# Binder variants against an HTH merR-type domain-containing protein

The target is an HTH merR-type domain-containing protein.

Target sequence: MQLQEFADRSHLDSSTIEAWMDAEWLVAHRPGHPFSEQDLARVRLIEDLKGDLGVNDEGVALVLYLLDQLYGLRCLLRDIQAMRITADDRTH

Starting binder: SRREEMERLLRLLERLFKRGERFNPSARKVVAVLYYVAVEELGVPLEGVEDIEREVEEALKDPKFRRLARYLREVVS

All structures and binding outcomes here are computed, and none has been tested by experiment.

## 1. Positions 2 and 76

Swapping binder R to M at position 2 and V to Y at position 76 leaves computed binding about level with the reference, the best design so far (here, the starting binder). M2 adds target L73 to its nonpolar neighbors, while Y76 trades target L70 for L67 and Y71. Neither swap is kept.

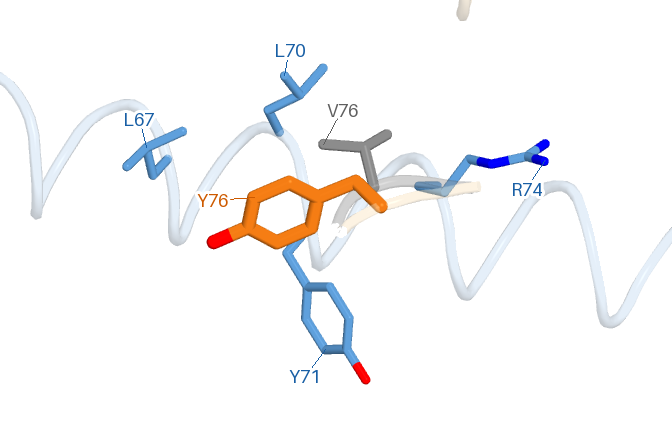
V to Y at position 76, with the old side chain gray, the new one orange and target L67, L70, Y71 and R74 blue. Only one of the repeated predictions is pictured each time, with dashes for its possible hydrogen bonds; some don't hold up in repeat predictions, and the text doesn't count them.

## 2. Position 24

N to T at position 24 has little predicted effect. This loop residue loses its hydrogen bond to the backbone of target G54 and finds no lasting replacement, so that bond appears dispensable. The reference stands.

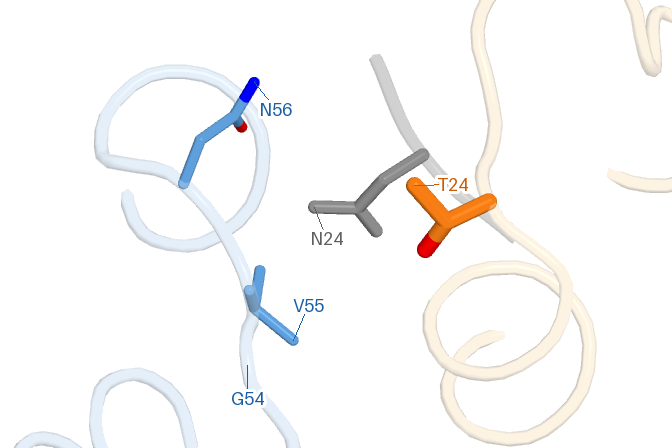
N to T at position 24, beside target G54, V55 and N56.

## 3. Position 6

With M to R at position 6, computed binding holds steady. In helix 1, M6 rests against target L77, whereas arginine makes no consistent contact, suggesting that this interaction contributes little. The swap is dropped.

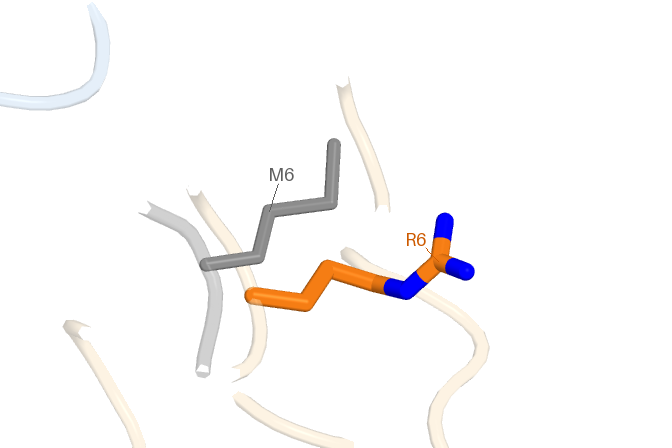
M to R at position 6, with the old binder overlaid on the new pose.

## 4. Position 77

S to Y at position 77 is predicted to be roughly neutral. The binder's terminal residue gives up a backbone hydrogen bond to target R78 and only grazes target Y71, so the ring seems to find little surface to cover. Serine stays.

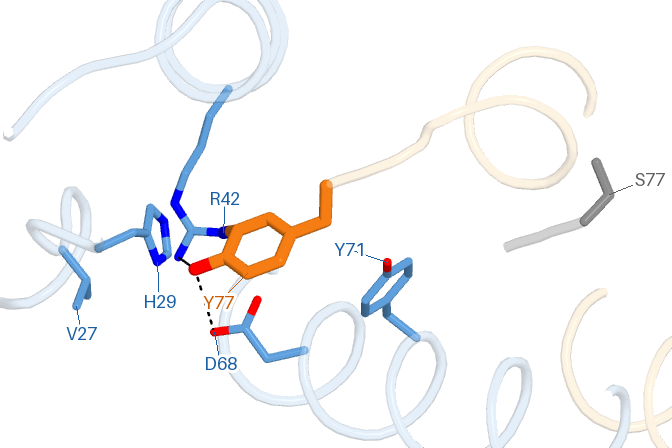
S to Y at position 77 near target R42, D68 and Y71, with the old binder overlaid on the new pose.

## 5. Positions 26 and 41

This candidate combines S to N at position 26 with E to V at position 41, and computed binding goes up sharply. Both sites lie in helix 2. N26 preserves serine's hydrogen bond to the backbone of target L53. Where E41 only brushes target R74, V41 sits against target L70 and R74 and hydrogen-bonds to the arginine through its backbone. Elsewhere, binder R67 gains a salt bridge to target D48.

Valine plausibly suits the leucine and the arginine's hydrocarbon stem, but neither swap is tested alone. Both enter the new reference.

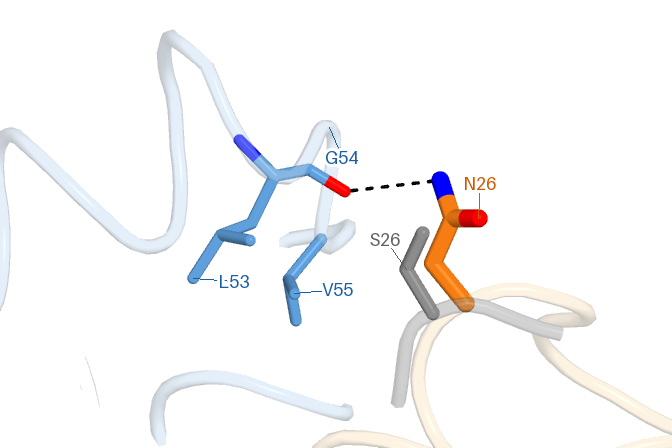
S to N at position 26, beside target L53, G54 and V55.

## 6. Position 31

V to F at position 31 is predicted to improve binding. Valine has no stable target contact, but phenylalanine reaches from helix 2 to target L62 and V63, and binder L34 also meets V63. The larger ring probably covers hydrophobic surface beyond valine's reach. This candidate becomes the reference.

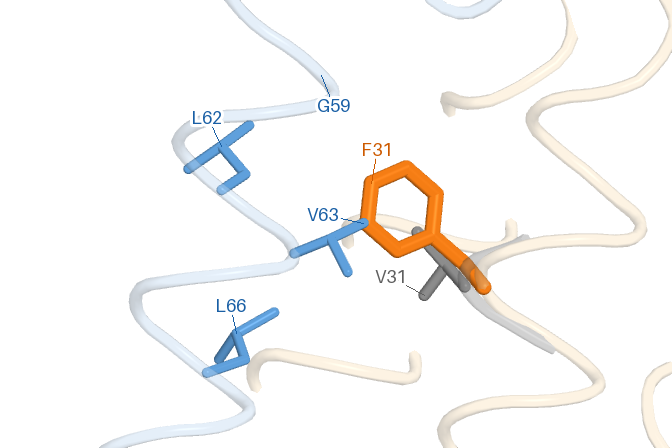
V to F at position 31, with target G59, L62, V63 and L66.

## 7. Positions 65 and 76

Together, F to L at position 65 and V to W at position 76 are predicted to impair binding severely. In helix 4 of the reference, F65 touches target L53, and V76 nestles among target L67, L70 and Y71. The candidate cannot be placed reliably on the target, so contacts cannot explain the loss. Both swaps are discarded.

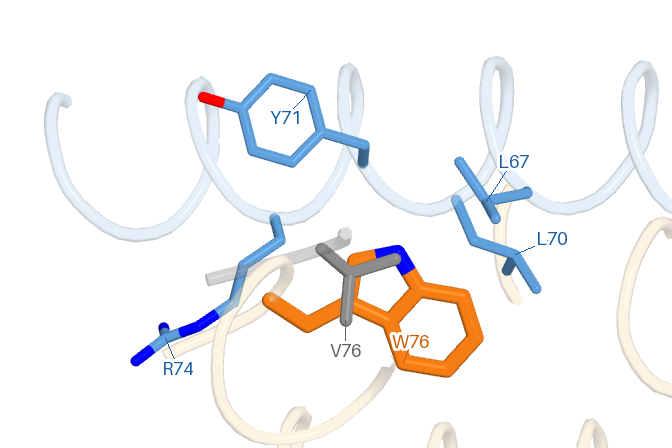
V to W at position 76, with target L67, L70, Y71 and R74.

## 8. Positions 5 and 76

After E to W at position 5 and V to Y at position 76, computed binding goes down. Unlike the marginal E5, W5 spreads over target Q69, G72, L73 and L76, while Y76 adds a hydrogen bond to the backbone of target L67. However, binder L34, L68 and Y71 lose touch with target V63, L53 and D48, respectively. The added bulk may disturb the wider fit, and the reference is retained.

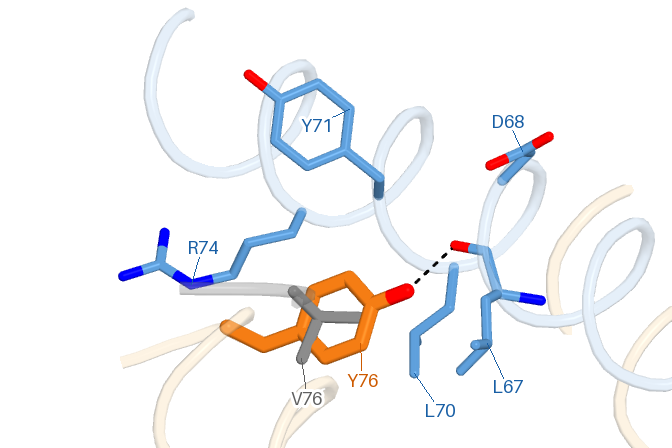
V to Y at position 76, near target L67, L70, Y71 and R74.

## 9. Positions 13 and 26

Pairing L to W at position 13 with N to Y at position 26 sends computed binding far down. W13 keeps target L66 and adds L70. Y26 lies along target L53, G54 and V55 but lacks asparagine's hydrogen bond, and binder V41 and L72 lose target L70 and L45, respectively. Either large ring could be shifting the binder, and neither is kept.

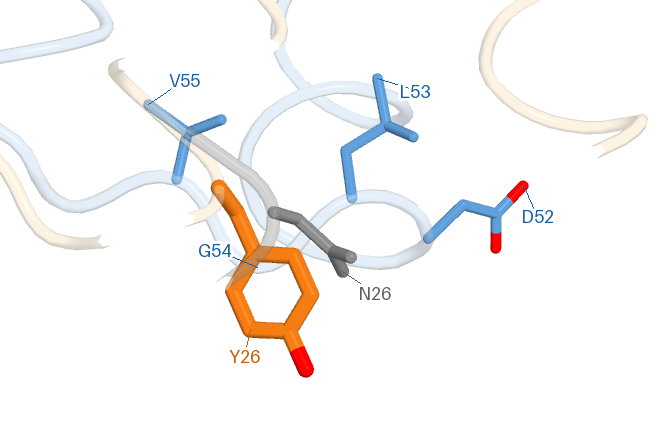
N to Y at position 26, beside target D52, L53, G54 and V55.

## 10. Positions 31 and 34

F to R at position 31 with L to F at position 34 is predicted to impair binding greatly. R31 loses phenylalanine's hold on target L62 and V63, while F34 leaves target V63 for L67 and L70, retaining L66. A charged side chain probably suits this hydrophobic patch poorly, though F34 may share the blame. The reference is unchanged.

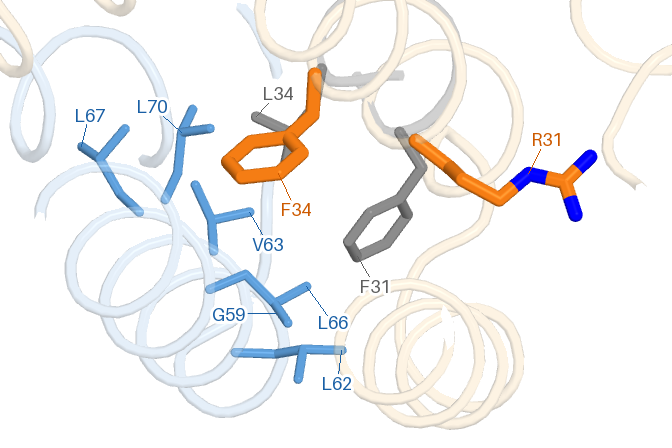
F to R at position 31 and L to F at position 34, with target L62, V63, L66, L67 and L70.

## 11. Positions 9 and 67

With L to Y at position 9 and R to V at position 67, computed binding barely moves. Y9 adds target Q69 and L73 and a hydrogen bond to the backbone of target L66. V67 forfeits the salt bridges to target D48 and D52. Gain and loss may cancel, or both may be small; neither swap carries forward.

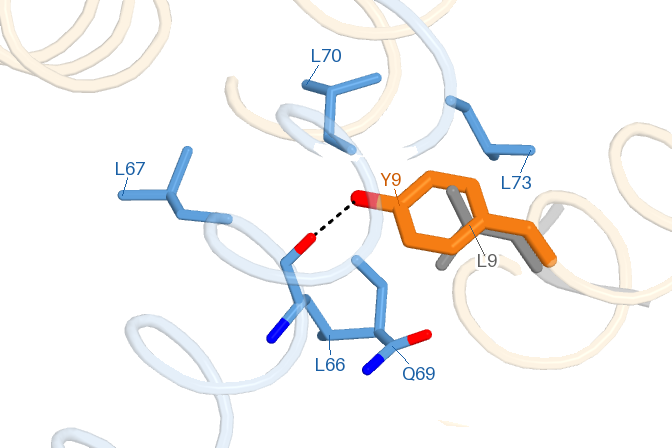
L to Y at position 9, among target L66, Q69, L70 and L73.

## 12. Positions 13 and 38

L to V at position 13 and A to F at position 38 make no clear difference to predicted binding. V13 still reaches target L66, and F38 extends beyond target L70 to L66 and L67. Binder L34 and V75 lose target V63 and L67, respectively, perhaps offsetting the extra coverage. The reference stands.

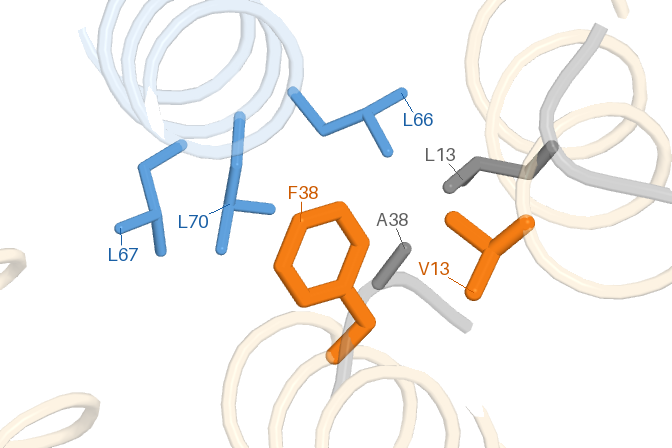
L to V at position 13 and A to F at position 38, with target L66, L67 and L70.

## 13. Positions 26 and 77

For N to H at position 26 plus S to E at position 77, computed binding is essentially unchanged. H26 stays against target L53 without the hydrogen bond, while the loosely engaged terminus gains a backbone hydrogen bond to target Q38. The pair is set aside.

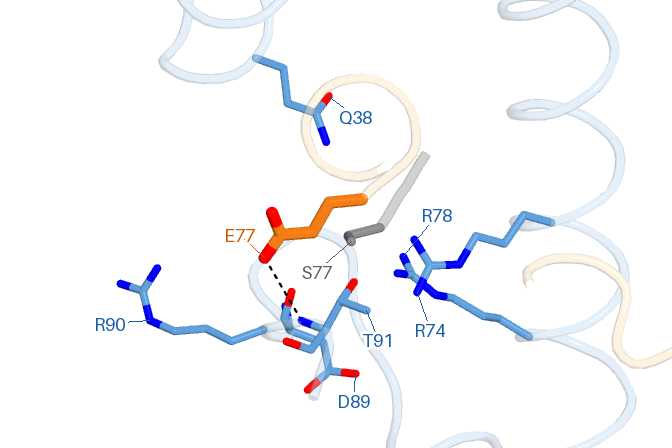
S to E at position 77, near target Q38, R74 and R78.

## 14. Positions 8 and 72

R to T at position 8 and L to P at position 72 bring a steep fall in computed binding. T8 loses a faint contact with target Q69, and P72 keeps target L67 but loses L45. Binder L9, L12 and V41 also shed hydrophobic contacts. Proline lacks a backbone amide hydrogen and may distort helix 4, although its effect is not isolated. Both swaps are dropped.

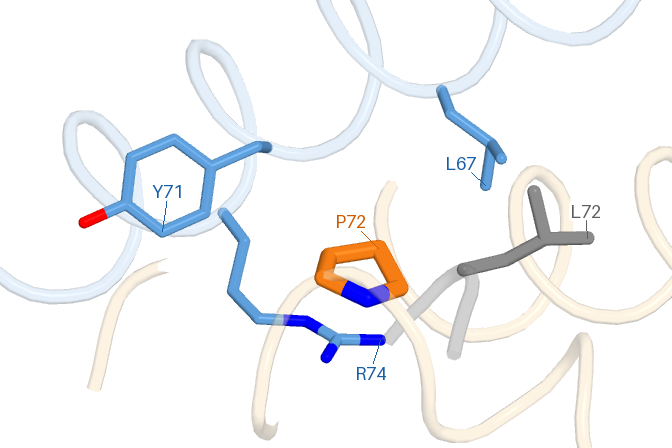
L to P at position 72 near target L67, Y71 and R74, with the old binder overlaid on the new pose.

## 15. Positions 23 and 26

Combining F to M at position 23 with N to H at position 26 is predicted to impair binding. M23 loses phenylalanine's light touch on target N56 and E58, while H26 here keeps the hydrogen bond to target L53. Histidine is tolerated in candidate 13, which points tentatively to methionine, though such faint contacts explain little. The reference remains.

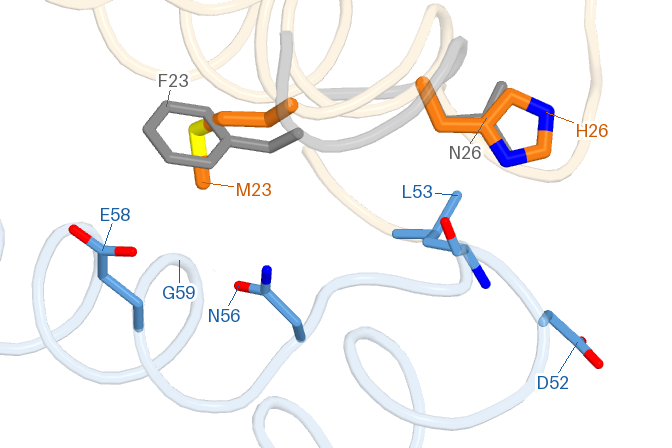
F to M at position 23 and N to H at position 26, with target L53, N56 and E58.

## 16. Positions 2 and 71

With R to L at position 2 and Y to R at position 71, computed binding goes up. L2 adds target L76 to the existing L77 contact. R71 keeps target L45, reaches R44 and forms a salt bridge with D48, which tyrosine simply leans against. Both seem chemically well matched, so the credit cannot be divided. This candidate becomes the reference.

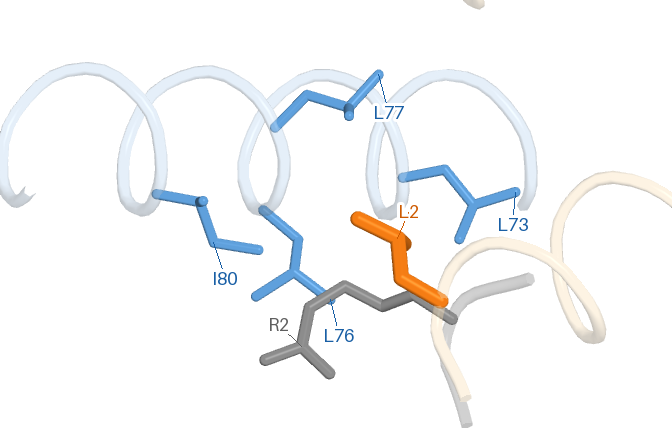
R to L at position 2, beside target L73, L76, L77 and I80.

## What the predictions favor

Candidate 16 is the best overall, with predicted binding far above the start. It carries the swaps to L2, N26, F31, V41 and R71.

Final binder: SLREEMERLLRLLERLFKRGERFNPNARKVFAVLYYVAVEVLGVPLEGVEDIEREVEEALKDPKFRRLARRLREVVS

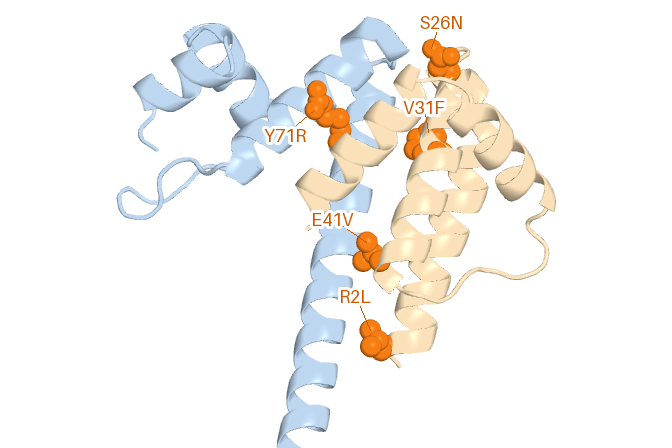
The final complex, with the target pale blue, the binder pale orange and side chains that differ from the start as orange spheres.

The predictions favor nonpolar coverage of the target's helical stretch from L62 to L77, supplied chiefly by binder L2, L9, L12, L13, F31, L34, V41, L42, L72 and V76. Phenylalanine at position 31 has the clearest support, as the only gain from a lone swap. Around target L53, they favor hydrophobic binder residues at positions 30, 65 and 68 and a modestly sized hydrogen-bond donor at position 26. Binder arginines complement acidic target D48 and D52, with R71 part of a predicted gain and R67 replaceable in one pairing.

Extra bulk and extra contacts do not reliably raise computed binding. On evidence from paired swaps only, the predictions caution against charge at binder position 31, proline within helix 4, methionine at position 23, and the tested combinations placing tryptophan or tyrosine at positions 5, 13, 26 and 76.